Nanobody substitutions against the flavodoxin domain of a protoporphyrinogen IX oxidase

A leucine near the target's C-terminus stood out at this site, a hydrophobic side chain on a helix rich in glutamate and lysine. The target was the flavodoxin domain of a menaquinone-dependent protoporphyrinogen IX oxidase from Eubacteriales, and the binder was a 113-residue nanobody. All structures and binding outcomes here were computed, with no affinity measurements behind them.

Target sequence: MSNIIVVYRSKTGFVKNYAEWIAKAVGADLREAKGVEITDLMKYDTIVYGGGLYAGGINGFRLIKKNLDQLKGKRLIVFTSGASPVRPEVVDEVKKHNLNPEEQKQVQFFMMRGGFNYNKLSPIDKFLMSLRKIQLKSIKNPDADARGMLAAYSQPVDFTREKNIEPVVKAILAK

Starting nanobody: DVQLQASGGGSVQAGGSLRLSCVASQNNITFSFMGWYRQVPGSQRERVALIDDDNAIYAGSVEGRFTISRDNAKNSIYLQMNNLKPEDSAVYYCRAWRDGSYWGQGTQVTVSS

The predicted pose of the binder on its target:
């Protein structure tokens, strides 16, 4: 039985790709977050949680966040994946949005670039991202991120790369 | 293009020892981490040991019996396998990571009762 578990919540598959790569690399158990309860996690020393990034929030993160007291003494690693390029200021903004300062001391946080597939979104998410599309079209001088995002609405993109897991694997190896 | 050369496999009776070696073809490349994996026919490859500069982790089934070590000067890793069991019989592969990963050719380990 492994002392490491990777739990993930993935709507479009990008987080699942990363979760699978991490679990195979380090020999972890792998589970989808649906149906996972805190008691399922208590037998592991290292818990890796991955969720997709939607409107700044990490999908399904409440499983970890509301149970942080019970998870004291365990290694907690959180990763998230979104369509935008991973920049230091973006990583900092997402971290602060999802974790208060005390929680940040308990969790190691990572971002890895995922992808975008508009046609695979739920009807509600499609509506929200259609509003985002209109917003992007209104920019007079769009930067490369804005132009790339607009193009992704018609041509799905997958920026996941196995190499991007290396910082997470190093964190798991660290004592 | 990096090639990993694995060696040291062979046949041994239960309770015996073997030492596997894995050497990278280029000495001027620094890998983030390296590891040993094994595969029994019909099963998925599983991680046996993983090491970076400071730390190592092991599969529960081999902990206390196997030791991974790394020689950065030679860009190599080793797996000392003690107290071998028939369940340890597999093809053993080395793997190294730098901006992606590379696999070595397998070396067969066979442990008879």
């Amino acid at each position: 039985m492994s002392n490491i578990i990777v739990v993930y919540r993935s709507k479009t598959g990008f987080v699942k790709n990363y979760a699978e790569w991490i679990a195979k690399a380090v020999g972890a158990d792998l589970r989808e977050a649906k149906g996972v309860e805190i008691t399922d996690l208590m037998k592991y020393d290292t818990i890796v949680y991955g969720g997709g990034l939607y409107a700044g929030g990490i999908n399904g993160f409440r499983l970890i966040k509301k149970n942080l007291d019970q998870l004291k003494g365990k290694r907690l690693i959180v990763f998230t994946s979104g369509a935008s390029p991973v920049r230091p200021e973006v990583v900092d903004e997402v971290k602060k949005h999802n974790l208060n300062p005390e929680e940040q001391k308990q969790v190691q946080f990572f971002m890895m670039r995922g992808g975008f597939n508009y046609n695979k979104l739920s009807p509600i998410d499609k509506f929200l991202m259609s509003l985002r599309k209109i917003q992007l079209k209104s920019i007079k001088n769009p930067d490369a991120d804005a132009r790339g995002m607009l193009a992704a609405y018609s041509q799905p993109v997958d920026f996941t790369r196995e190499k991007n897991i290396e910082p997470v694997v190093k964190a798991i190896l660290a004592k | 293009d990096v090639q990993l050369q694995a060696s040291g496999g062979g046949s041994v009776q239960a309770g015996g020892s073997l030492r596997l070696s894995c050497v990278a073809s280029q000495n001027n490349i620094t890998f983030s981490f390296m590891g040993w994996y094994r595969q029994v026919p019909g099963s998925q490859r599983e991680r046996v040991a993983l090491i970076d500069d400071d730390n190592a982790i092991y599969a529960g089934s081999v902990e206390g019996r196997f030791t991974i070590s790394r020689d950065n000067a030679k860009n190599s890793i080793y797996l000392q396998m003690n107290n071998l069991k028939p369940e340890d019989s597999a093809v053993y592969y080395c793997r190294a990571w730098r901006d992606g990963s590379y696999w070595g050719q397998g070396t067969q380990v066979t442990v008879s009762s």

Numbering ran sequentially along each chain, without an antibody scheme. That leucine, target Leu173, initially lay against binder Phe33 in CDR1 and Leu50, Asp52, Asn55 and Ile57 in CDR2. CDR3 faced target Glu162 and Glu166, while framework Tyr37 and Arg47 hydrogen-bonded to the target backbone at Ala25 and Val26. Each step modified the incumbent, meaning the best nanobody so far.

1. p.Ser32Asn in CDR1 ranked far lower than the starting design. Ser32 had hydrogen-bonded to target Glu166 and, through its backbone, to target Lys170. With asparagine the nanobody could not be placed reliably, perhaps because the longer amide did not fit where the small hydroxyl had.

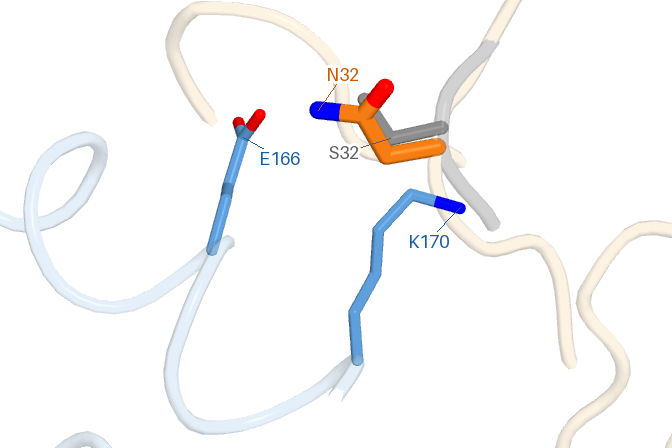
Close-up of p.Ser32Asn laid onto the earlier pose, with the old side chain gray, the new one orange, and target Glu166 and Lys170 blue. These views use one predicted model apiece and draw its polar contacts as dashes; only those that persist from model to model count as bonds in the text.

2. With p.Asn55Asp in CDR2, predicted affinity was much lower, and Asn55 stayed. It had rested against target Leu173, Ala174 and Lys175, whereas the variant had no dependable binding mode. Aspartate is nearly the same shape, so the added charge or the lost hydrogen-bond donor was a likelier cause than size.

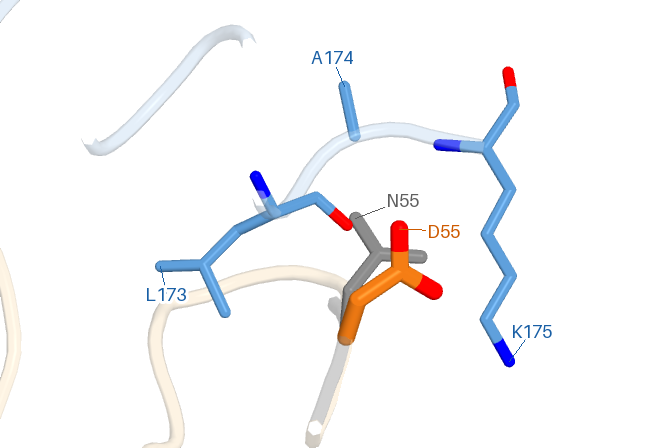
p.Asn55Asp overlaid on the earlier pose beside target Leu173, Ala174 and Lys175.

3. The CDR3 pair p.Asp99Tyr and p.Gly100Ser ranked far lower and was discarded. Both original residues had made backbone hydrogen bonds to target Glu166, although Asp99 also put a like charge near it. That charge was now gone, but the complex became uncertain. Added bulk may have distorted the loop, and neither substitution could be blamed alone.

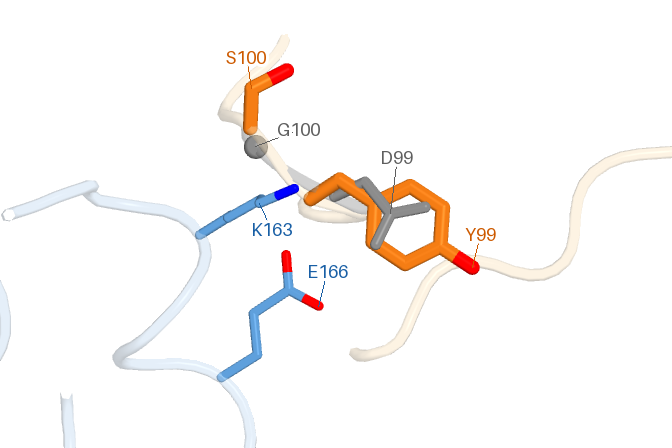
p.Asp99Tyr and p.Gly100Ser on the earlier pose, with target Lys163 and Glu166.

4. On its own, p.Asp99Trp gave much lower predicted affinity, leaving the starting design in place. No convincing arrangement emerged even with Gly100 intact. Any relief of repulsion from target Glu166 was apparently outweighed by putting a large ring where the loop backbone met the target.

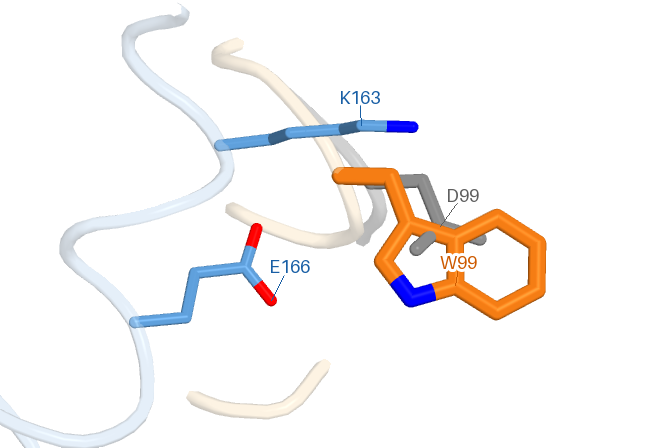
p.Asp99Trp superimposed on the earlier pose near target Lys163 and Glu166.

5. p.Arg95Leu in CDR3 ranked higher and became the incumbent. Arg95 had formed a salt bridge with target Glu162, while leucine only grazed target Ala25. Meanwhile binder Tyr37 gained hydrogen bonds to the backbone of target Lys24 and Gly27 and settled against Gly27. Exposed salt bridges often contribute little, and the shorter side chain may have let the framework seat more closely.

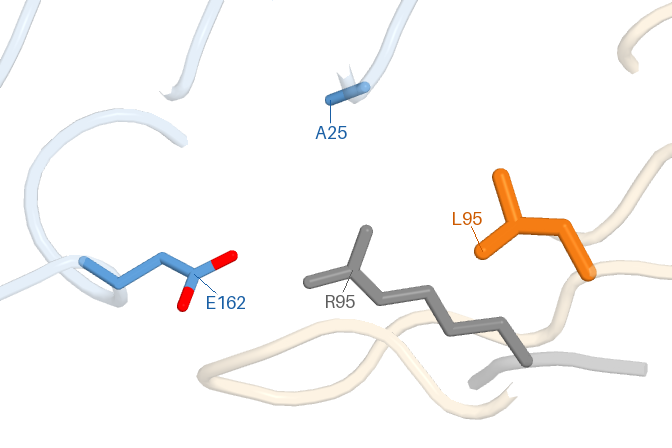
p.Arg95Leu with target Ala25 and Glu162.

6. Predicted affinity was higher with p.Arg98Ser in CDR3, which was carried forward alongside Leu95. Neither arginine nor serine touched the target consistently at this position, so the contacts did not explain the gain.

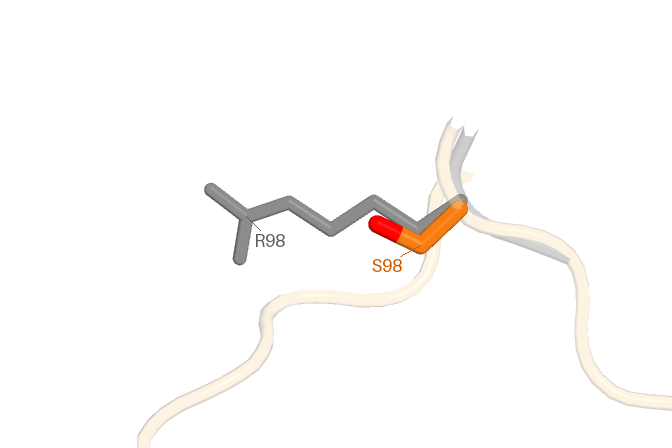
p.Arg98Ser, with no target residue near enough to be drawn.

7. p.Ser101Asp, further along CDR3, ranked far lower and was dropped. Serine had only brushed target Glu162. Aspartate formed a salt bridge with target Lys24 but brought negative charge close to Glu162. Elsewhere, binder Leu50 lost contact with target Leu173 and binder Asp52 lost its salt bridge to target Lys170, although binder Asp99 no longer sat near target Glu166. The new ion pair seemed to come at the expense of the CDR2 side of the interface.

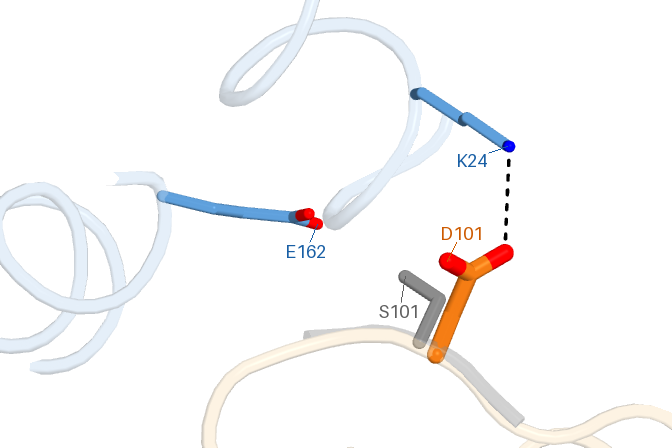
p.Ser101Asp with target Lys24 and Glu162.

8. After p.Gly100Val, predicted affinity was far lower, so glycine remained. In the incumbent it made only glancing contact with target Glu162, yet valine left the docking unresolved. Glycine allows backbone angles that a branched residue resists, which suggested that its value lay in the shape of CDR3.

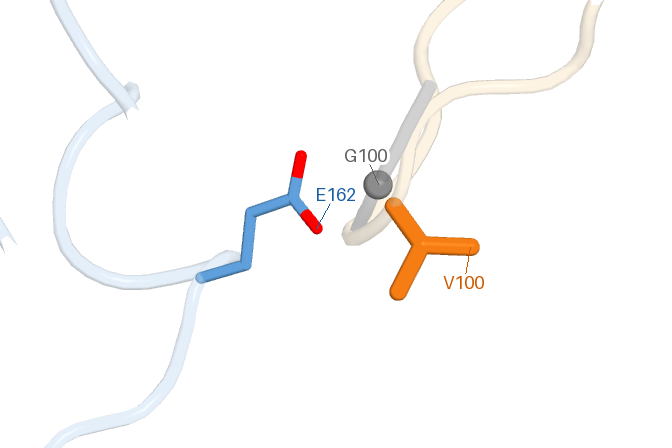
p.Gly100Val beside target Glu162.

9. p.Ser32Thr ranked much lower than the incumbent and was not kept. Threonine preserved the hydrogen bond and packing with target Glu166, but the backbone hydrogen bond to target Lys170 gave way to simple contact. Binder Tyr37, Arg47 and Ser101 even gained interactions with target Val26, Gly27 and Glu162, respectively. The extra methyl may have nudged CDR1, but the contacts did not account for so large a fall.

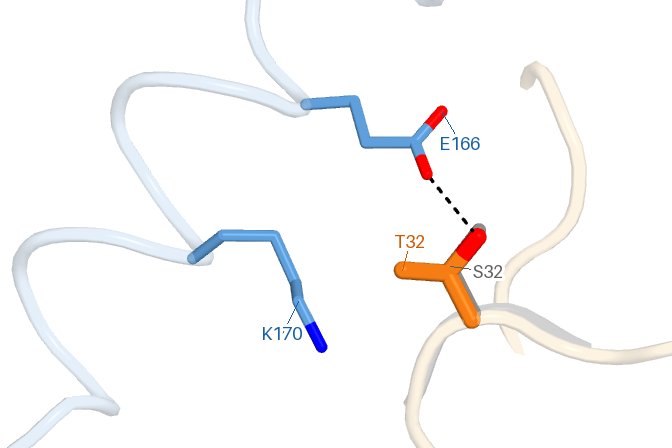
p.Ser32Thr with target Glu166 and Lys170.

10. Combining p.Asp52Glu in CDR2 with p.Gly100Asn in CDR3 made predicted affinity far lower, and the incumbent stood. Asp52 had lain against target Lys170 and Leu173 and paired with the lysine's charge. Glutamate kept the negative charge, but the variant had no trustworthy placement. Given step 8, losing Gly100 might have been enough, so the effect of glutamate remained unknown.

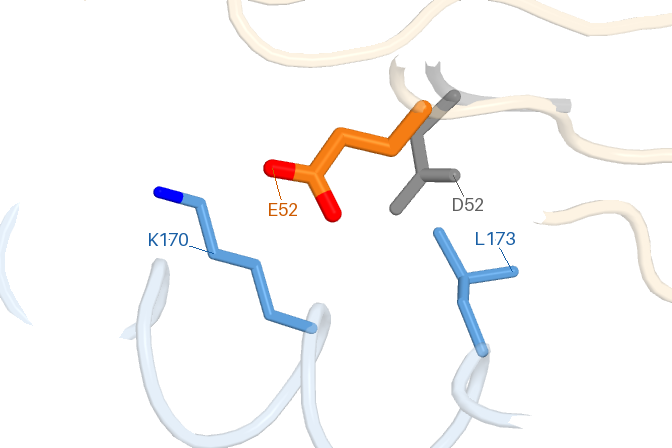
p.Asp52Glu with target Lys170 and Leu173.

11. The CDR1 substitution p.Phe33Leu ranked far lower, and Phe33 was retained. Its ring had covered a hydrophobic patch formed by target Ala25, Val169 and Leu173. Leucine yielded no well-defined complex, suggesting that hydrophobicity alone was insufficient and that the patch needed the ring's reach and flat face.

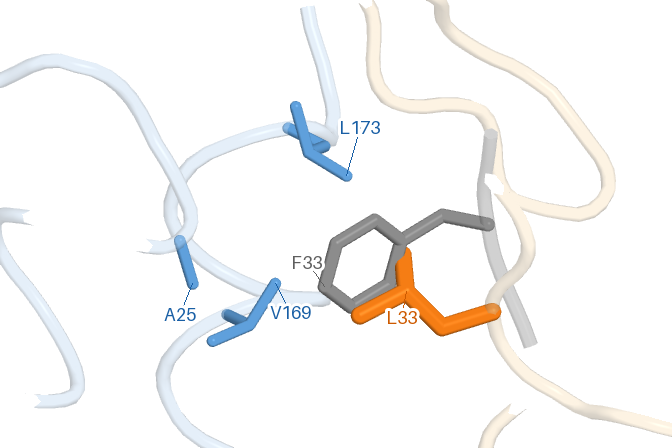
p.Phe33Leu with target Ala25, Val169 and Leu173.

12. Together, p.Asp99Phe and p.Gly100His gave much lower predicted affinity and were set aside. Asp99 had been touching target Lys163, still close to the charge of target Glu166, while Gly100 skimmed target Glu162. The variant's position on the target was uncertain. The substitutions were not separated, but the result fitted the earlier signs that this turn tolerated bulk poorly.

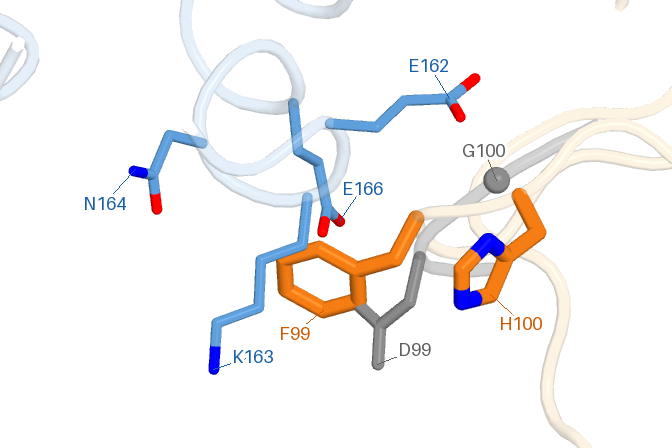
p.Asp99Phe and p.Gly100His laid onto the earlier pose, with target Glu162, Lys163, Asn164 and Glu166.

13. A variant carrying p.Leu50Ala and p.Gly100Ser ranked far lower, and neither substitution was kept. Leu50 in CDR2 had spanned target Val26 and Leu173, and no reliable complex was obtained after the change. Alanine probably left that hydrophobic surface poorly covered, but serine could also have disturbed CDR3, so the cause stayed ambiguous.

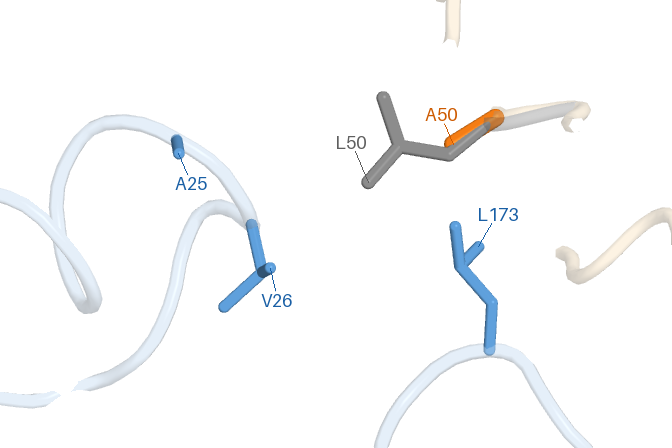
p.Leu50Ala overlaid on the earlier pose, with target Ala25, Val26 and Leu173.

14. A variant carrying p.Asp52Thr and p.Asp99Gly ranked higher and took over as the incumbent. Thr52 stayed against target Leu173 but gave up the salt bridge to target Lys170. Gly99 removed the like charge near target Glu166 and made a backbone-to-backbone hydrogen bond with target Lys163. Binder Asn55 traded packing against target Leu173 for hydrogen bonds to the backbone of Leu173 and Ala174. Binder Arg47 gained a hydrogen bond to the backbone of target Ser2, while losing one to target Asn3 and its packing against target Val26. Less repulsion and a closer backbone fit plausibly helped, but neither substitution was tested alone.

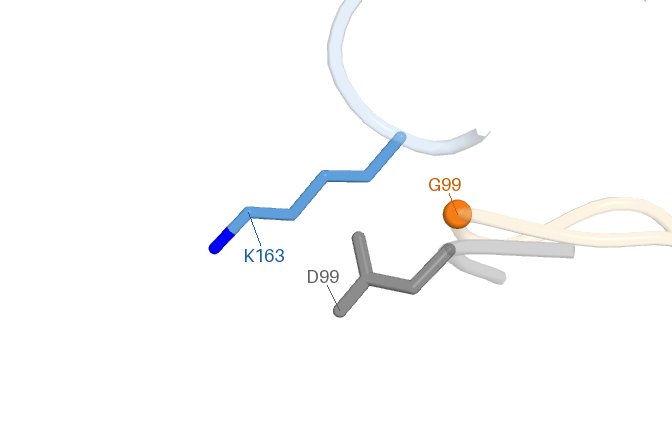
p.Asp99Gly beside target Lys163.

15. With p.Ser32Gly, predicted affinity was far lower, and the incumbent was unchanged. Serine had both touched and hydrogen-bonded to target Glu166, and without its side chain no clear binding mode appeared. Since asparagine and threonine had also fared badly, the position seemed to need a hydroxyl with no extra bulk.

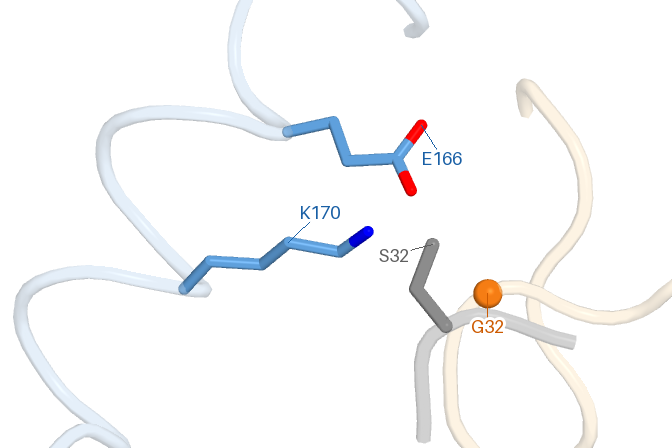
p.Ser32Gly with target Glu166 and Lys170.

The best design overall came from step 14 and carried p.Asp52Thr, p.Arg95Leu, p.Arg98Ser and p.Asp99Gly. It ranked far higher than the start, and its interface was predicted with confidence.

Final nanobody: DVQLQASGGGSVQAGGSLRLSCVASQNNITFSFMGWYRQVPGSQRERVALITDDNAIYAGSVEGRFTISRDNAKNSIYLQMNNLKPEDSAVYYCLAWSGGSYWGQGTQVTVSS

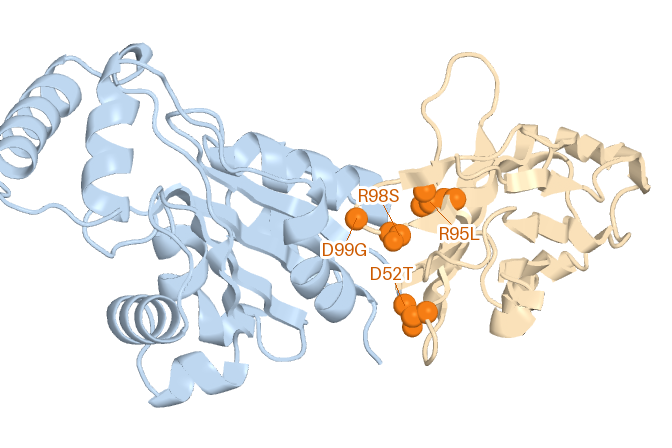
The whole final complex, with the target pale blue, the binder pale orange, and side chains that differ from the start as orange spheres.

The predictions favored a hydrophobic center around target Leu173. Binder Phe33 supplied an aromatic ring that also covered target Ala25 and Val169, supported by Leu50, Thr52 and Ile57, while binder Trp97 lay against target Ile165 and Glu166. Around that center they favored neutral hydrogen-bonding side chains: serine at binder position 32 for target Glu166, and asparagine at 55 for the backbone near the target's C-terminus. Framework Tyr37 and Arg47 bonded to further stretches of target backbone, although they, like Ile57 and Trp97, were never varied.

In CDR3, the preferred combination was Leu95, Ser98 and glycines at 99 and 100. The changes to avoid were aromatic bulk at binder position 99, replacement of Ser32 or Gly100, leucine at 33, and new negative charge at 55 or 101. Despite the target's many charged residues, salt bridges were a poor guide to predicted affinity, and the final interface rested on packing and on hydrogen bonds, mostly involving backbone.